# Fitting a nanobody to a Barstar family protein

The nanobody covers a mostly helical surface of its target, a Barstar family protein. Leucines and alanines form a nonpolar patch, flanked by glutamates, arginines and a short stretch of loop. All structures and binding effects here are computed rather than measured.

Target sequence: MATEYILDGTRITSLETFYDEISRVVIPGHQWGRNLDALNDILRGGFGTPDEGFTIRWTHSAASKEKLSYSETARQLEARLERCHPSNRENVLQKLADARAHVGPTVFDWLDEIISDHGPNGIQRVSNVRLLLE

Starting nanobody: QVQLQESGGGLVQPGGSLRLSCAASGFTSNITIMYWVRQAPGEGREWVSVIIVDTGRTYYADSVKGRFTIARDNVKNTLYLLMDSLKSDDTAVYYCAAVVAPTRYKPAETHWGQGTQVTVSS

Numbering runs sequentially along each chain and follows no antibody scheme. Each variant is built from and compared with the reference, the best design so far.

## Y35F + I52V

Binder Tyr35 (CDR1) rests against target Leu93, and binder Ile52 (CDR2) against target Arg100. Predicted affinity after Y35F + I52V is reduced. The variant cannot be placed reliably, leaving it unclear whether the missing hydroxyl or methyl group matters.

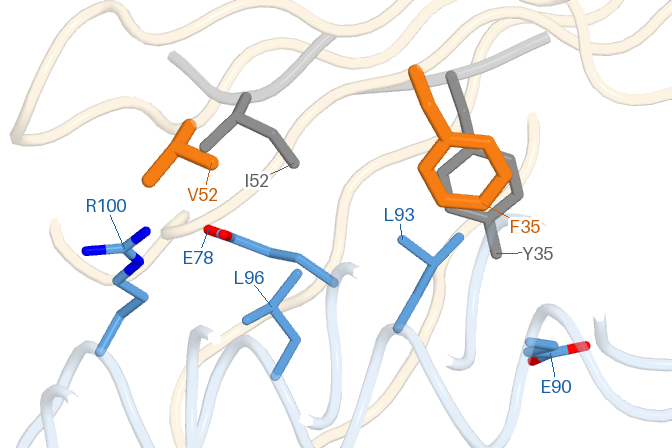
Y35F and I52V near target Glu90, Leu93 and Arg100, with old side chains gray, new ones orange and target residues blue. In every panel, a dashed line is a polar contact in that particular model; some don't hold up in repeat predictions, and the text doesn't count them.

## I52R + D54S

Binder Ile52 and Asp54 both meet target Arg100, the aspartate through a salt bridge. The I52R + D54S variant is predicted to bind worse. Its position is uncertain, but removing an acid and adding a positive charge beside an arginine plausibly causes repulsion.

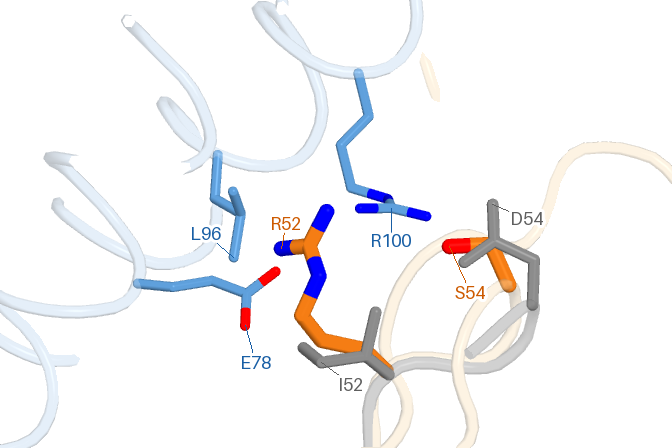
I52R and D54S, overlaid on the reference pose, near target Glu78, Leu96 and Arg100.

## Y35Q + Y59N

Binder Tyr35 touches target Leu93, while binder Tyr59 hydrogen-bonds to target Glu78 and lies against Leu81 and Glu82. Modelled with the target, Y35Q + Y59N is seemingly a weaker binder. No dependable arrangement emerges; the smaller amides probably cannot cover what the rings do.

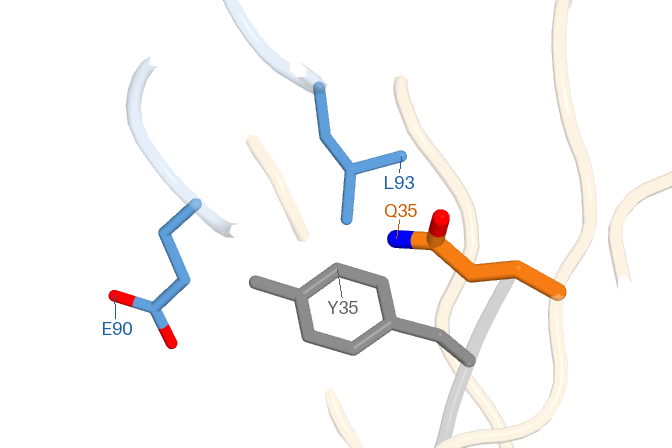
Y35Q beside target Glu90 and Leu93.

## Y59G + A101Y

Binder Tyr59 spans target Glu78, Leu81 and Glu82, while binder Ala101 (CDR3) grazes the target's own Ala101. With Y59G + A101Y applied, binding is expected to weaken. The geometry is unresolved, so either the lost ring or the added bulk could be responsible.

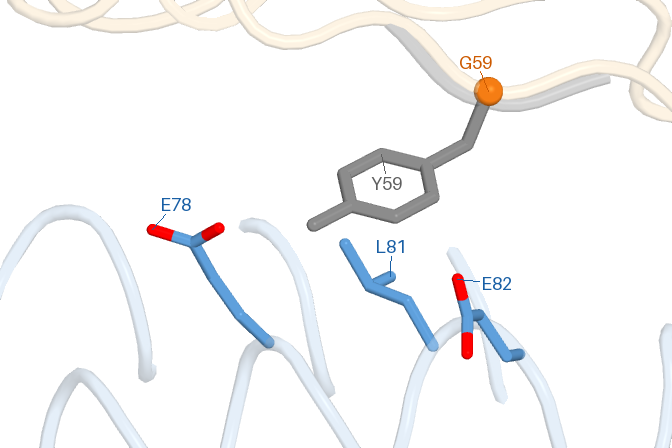
Y59G, overlaid on the reference pose, near target Glu78, Leu81 and Glu82.

## D54F + Y59D

Binder Asp54 pairs with target Arg100, and binder Tyr59 with target Glu78. Computed affinity after D54F + Y59D falls. The new contacts are uncertain, but phenylalanine cannot form a salt bridge, and aspartate likely repels the target's glutamates.

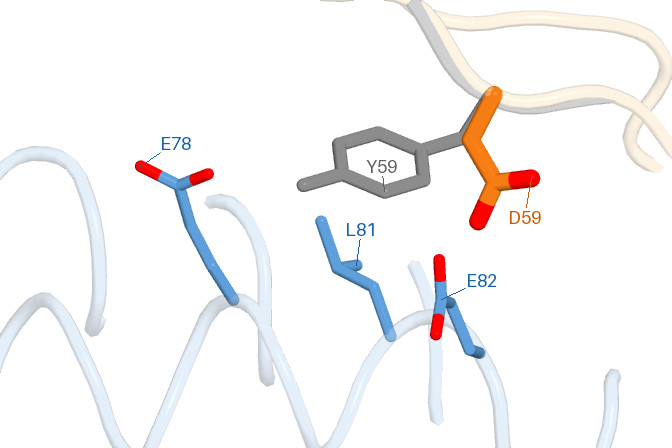
Y59D, overlaid on the reference pose, near target Glu78, Leu81 and Glu82.

## T32D + A101I

Binder Thr32 and Ala101 only brush target Ala97 and Ala101, respectively. The T32D + A101I variant is predicted to bind better and becomes the reference.

Binder Asp32 forms a salt bridge with target Arg100, and binder Ile101 settles against target Arg100 and Ala101. Nearby, binder Arg104 gains a hydrogen bond to target His102, and binder Tyr105 a backbone bond to target Ala101, while binder Ile52 and Pro102 lose some packing. Charge pairing and nonpolar coverage may both help, though their shares cannot be separated.

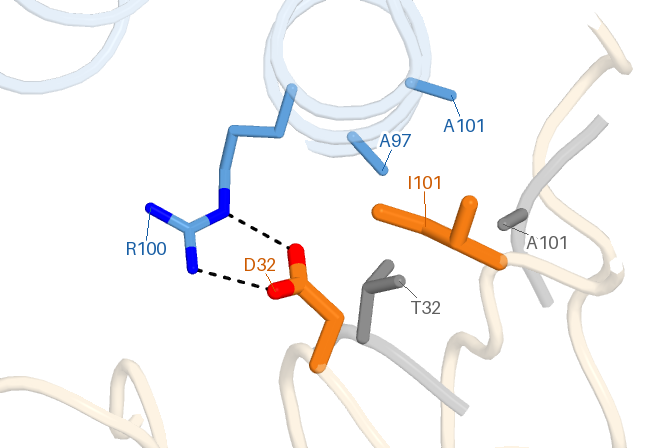
T32D and A101I beside target Ala97, Arg100 and Ala101.

## R57N + K106V

Binder Arg57 forms a salt bridge with target Glu78, while binder Lys106 skims target Ala101 and Val103. The modelled R57N + K106V variant appears to bind more strongly, and both edits carry forward.

Binder Asn57 hydrogen-bonds to target Glu78. Binder Val106 remains peripheral, but its neighbour Pro107 now meets target Val103. Shedding positive charge may help, since Arg57 lies near target Arg100 in the starting design.

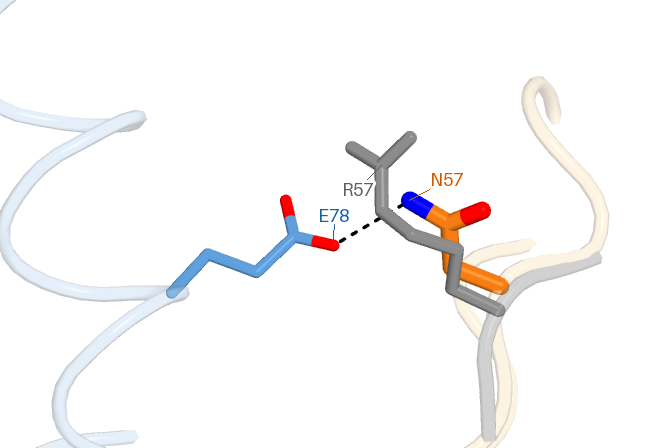
R57N beside target Glu78.

## Y105F + A108D

The backbones of binder Tyr105 and Ala108 bond to target Ala101 and Asp98, and the residues also touch target His102 and Ala97, respectively. With Y105F + A108D applied, predicted binding drops sharply. No reliable placement results; one plausible problem is an acid crowded against target Asp98.

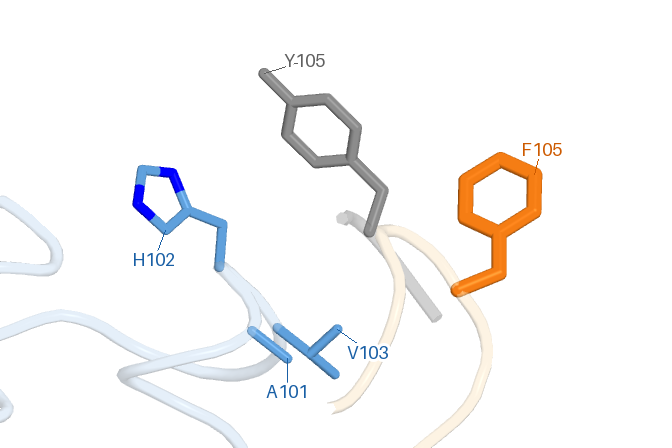
Y105F, overlaid on the reference pose, near target Ala101, His102 and Val103.

## Y35I + Y59R

In this reference, binder Tyr35 and Tyr59 hydrogen-bond to target Glu90 and Glu78 while covering target Leu93 and Leu81. Predicted affinity after Y35I + Y59R is greatly reduced. The complex is unresolved, but a charge complementary to the glutamates apparently cannot make up for both rings.

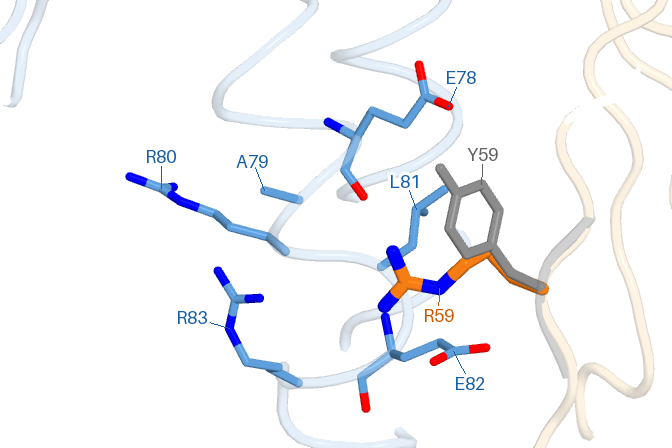
Y59R, overlaid on the reference pose, near target Glu78 through Arg83.

## D32E + N57R

Binder Asp32 pairs with target Arg100, and binder Asn57 with target Glu78. The D32E + N57R variant is expected to bind far worse. Its contacts are undetermined; the longer acid may fit poorly, or the restored arginine may repel target Arg100.

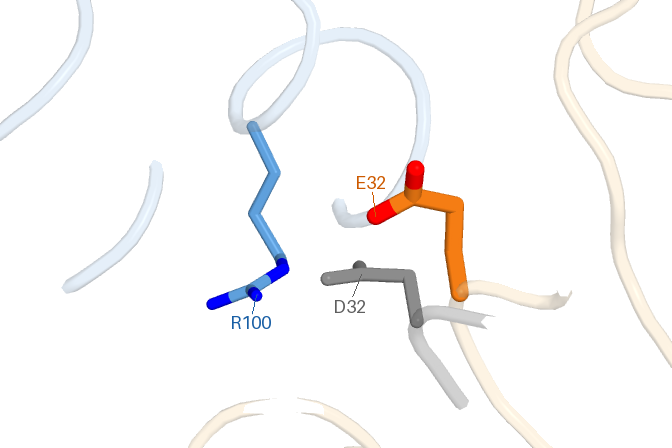
D32E beside target Arg100.

## V50M + D54W

Binder Val50 sits against target Leu93, and binder Asp54 bridges to target Arg100. In the model, V50M + D54W seems a much weaker binder. Larger side chains could crowd the interface as the salt bridge disappears, though no trustworthy structure confirms this.

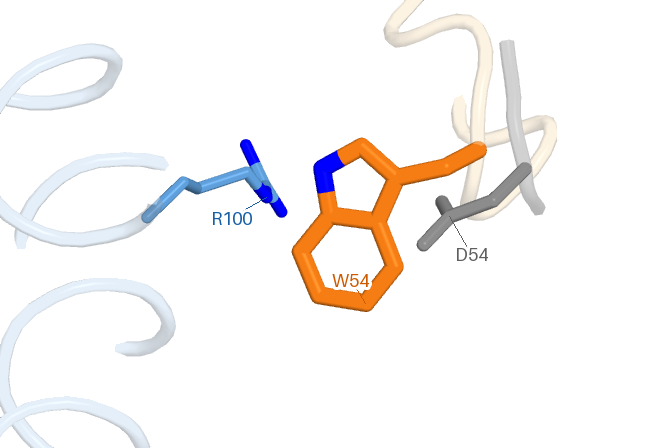
D54W beside target Arg100.

## D54Q + Y105N

Binder Asp54 pairs with target Arg100, while binder Tyr105 touches target His102 and bonds to target Ala101. With D54Q + Y105N applied, predicted binding is roughly maintained, and the reference stays.

Binder Gln54 hydrogen-bonds to and leans on target Arg100. Binder Asn105 loses the histidine contact but keeps the backbone bond. This suggests that neither the charge nor the ring is essential, although the edits could offset each other.

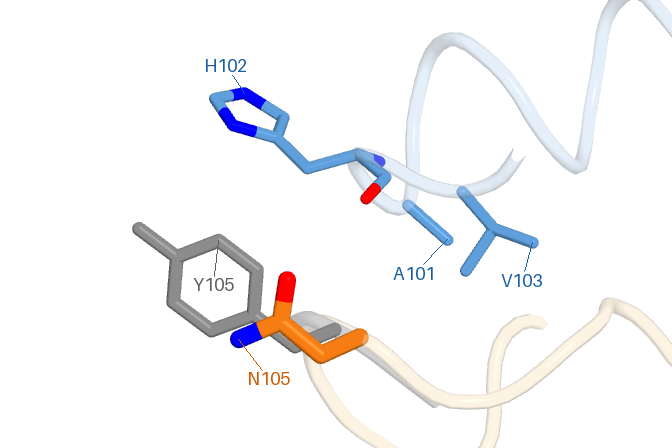
Y105N beside target Ala101, His102 and Val103.

## Y59K + R104F

Binder Tyr59 covers target Glu78, Leu81 and Glu82, and binder Arg104 hydrogen-bonds to target His102. Computed affinity after Y59K + R104F falls steeply. The placement is uncertain, but flexible lysine is probably a poor substitute for a flat ring.

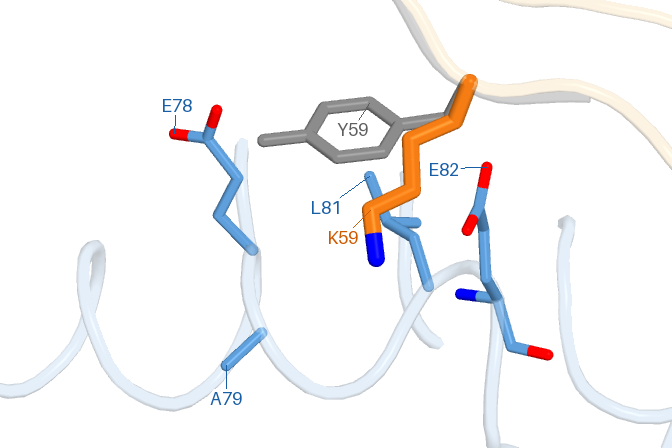
Y59K, overlaid on the reference pose, near target Glu78, Leu81 and Glu82.

## I52Q + R104T

Binder Ile52 lightly contacts target Glu78, Leu96 and Arg100, while binder Arg104 engages target His102. The I52Q + R104T variant is predicted to bind much worse. Without a dependable structure, the contacts do not explain so large a loss.

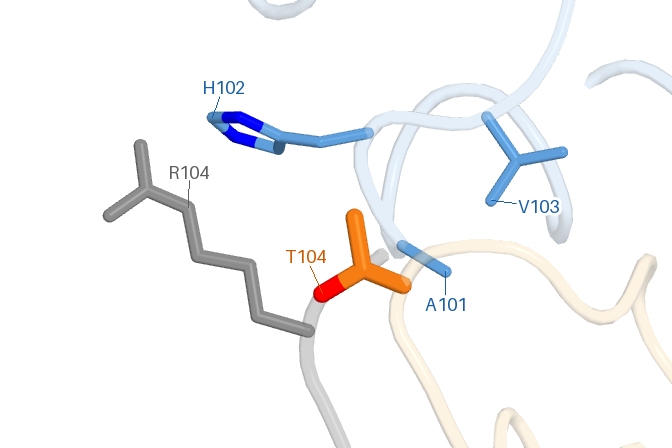
R104T, overlaid on the reference pose, near target Ala101, His102 and Val103.

## Y35L + Y59F

Binder Tyr35 and Tyr59 combine packing with hydrogen bonds to target Glu90 and Glu78. Modelled in complex, Y35L + Y59F is seemingly a far weaker binder.

Binder Leu35 still touches target Leu93, and binder Phe59 keeps the ring's packing, but both hydrogen bonds vanish. Binder Tyr60 and Lys65 also release target Glu82, and binder Pro107 leaves target Val103. Nonpolar contact alone appears insufficient across this pair.

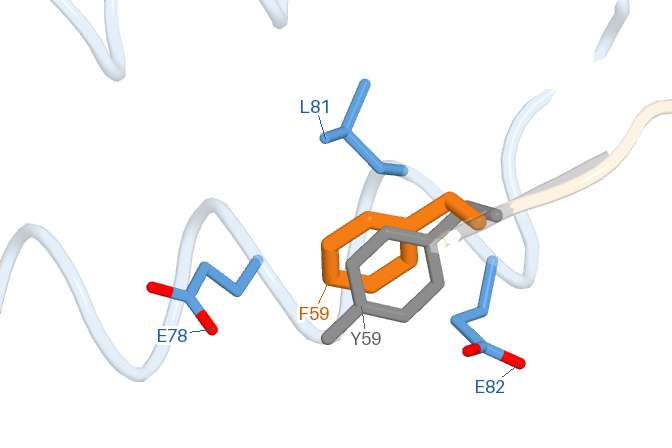
Y59F beside target Glu78, Leu81 and Glu82.

## D32E + Y35M

Binder Asp32 pairs with target Arg100, and binder Tyr35 meets target Glu90 and Leu93. With D32E + Y35M applied, binding is expected to weaken greatly. The geometry is unresolved, but charge is conserved, which points toward the acid's length or the lost tyrosine.

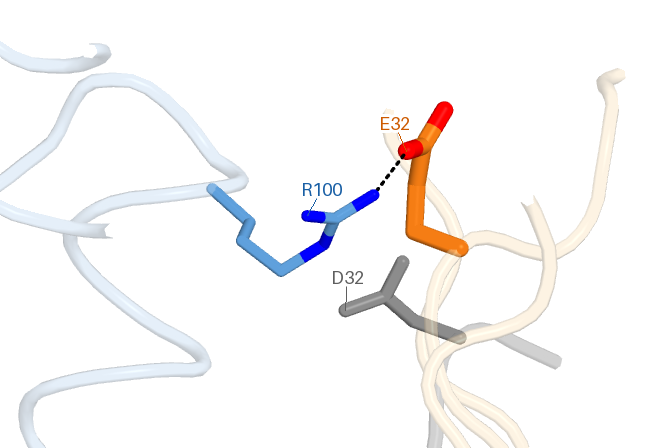
D32E near target Arg100.

## V99I + R104P

Binder Val99 scarcely reaches target Ala97, and binder Arg104 hydrogen-bonds to target His102. Predicted affinity after V99I + R104P improves, making this the reference.

Binder Ile99 now lies against target Leu93 and Ala97, while binder Pro104 gives up the histidine and only grazes target Ala101. Fuller packing or a stiffer loop could explain the gain. The arginine appears dispensable, so its loss alone probably does not explain the results with R104F and R104T.

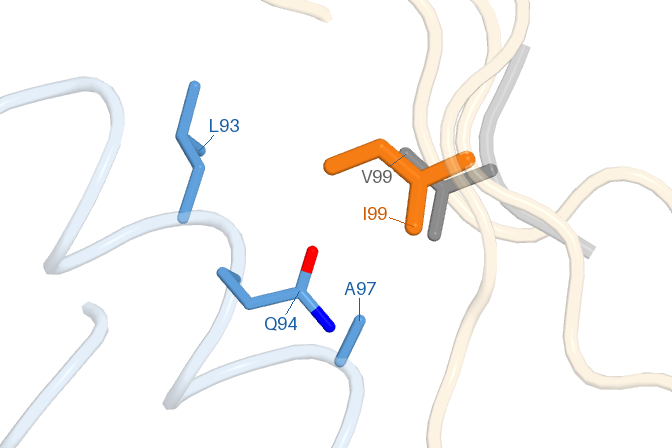
V99I beside target Leu93, Gln94 and Ala97.

## Y35L + P107L

Binder Tyr35 now rests on target Glu90 and Leu93, and binder Pro107 on target Val103. The Y35L + P107L variant is predicted to bind far worse. Binder Leu35 hardly reaches target Leu93, whereas binder Leu107 retains its contact. Lost ring packing is a likely cause, though removing proline may also loosen CDR3.

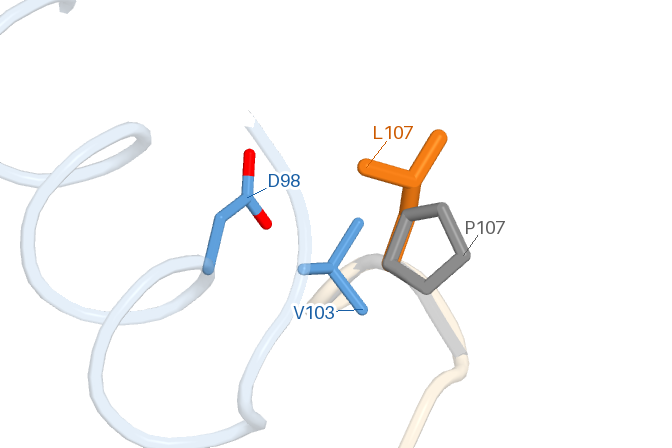
P107L beside target Asp98 and Val103.

## T32D + R57N + V99I + A101I + R104P + K106V

The best design overall carries these edits. It is predicted to bind far better than the start, with a confidently modelled interface.

Final nanobody: QVQLQESGGGLVQPGGSLRLSCAASGFTSNIDIMYWVRQAPGEGREWVSVIIVDTGNTYYADSVKGRFTIARDNVKNTLYLLMDSLKSDDTAVYYCAAIVIPTPYVPAETHWGQGTQVTVSS

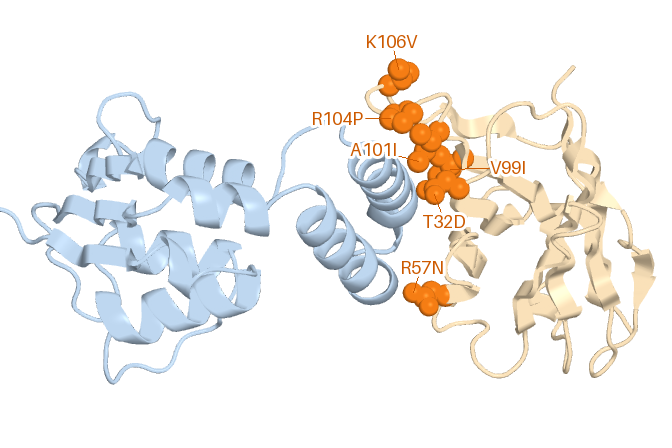
The whole final complex, with the target pale blue, the binder pale orange and side chains that differ from the start as orange spheres.

## What this target wants from a binder

The predictions favor nonpolar side chains over target Leu93, Leu96, Ala97 and Ala101, supplied by binder Ile33, Val50, Ile99 and Ile101. Around target Arg100, they favor a short acid at binder position 32 and an acid or hydrogen-bonding amide at 54.

Where the target's glutamates adjoin leucines, they favor binder Tyr35 and Tyr59, each offering a broad ring and a hydroxyl, with neutral Asn57 alongside. Binder framework residues Arg45 and Lys65 add salt bridges to target Glu90 and Glu82. Binder positions 105 and 108 contribute backbone hydrogen bonds, while 104 accommodates proline.

The predictions argue against replacing either of those tyrosines, putting positive charge near target Arg100, facing target acids with more acid, or adding bulk at binder positions 50 and 54. Because every variant pairs two edits, each preference for a single position remains an inference.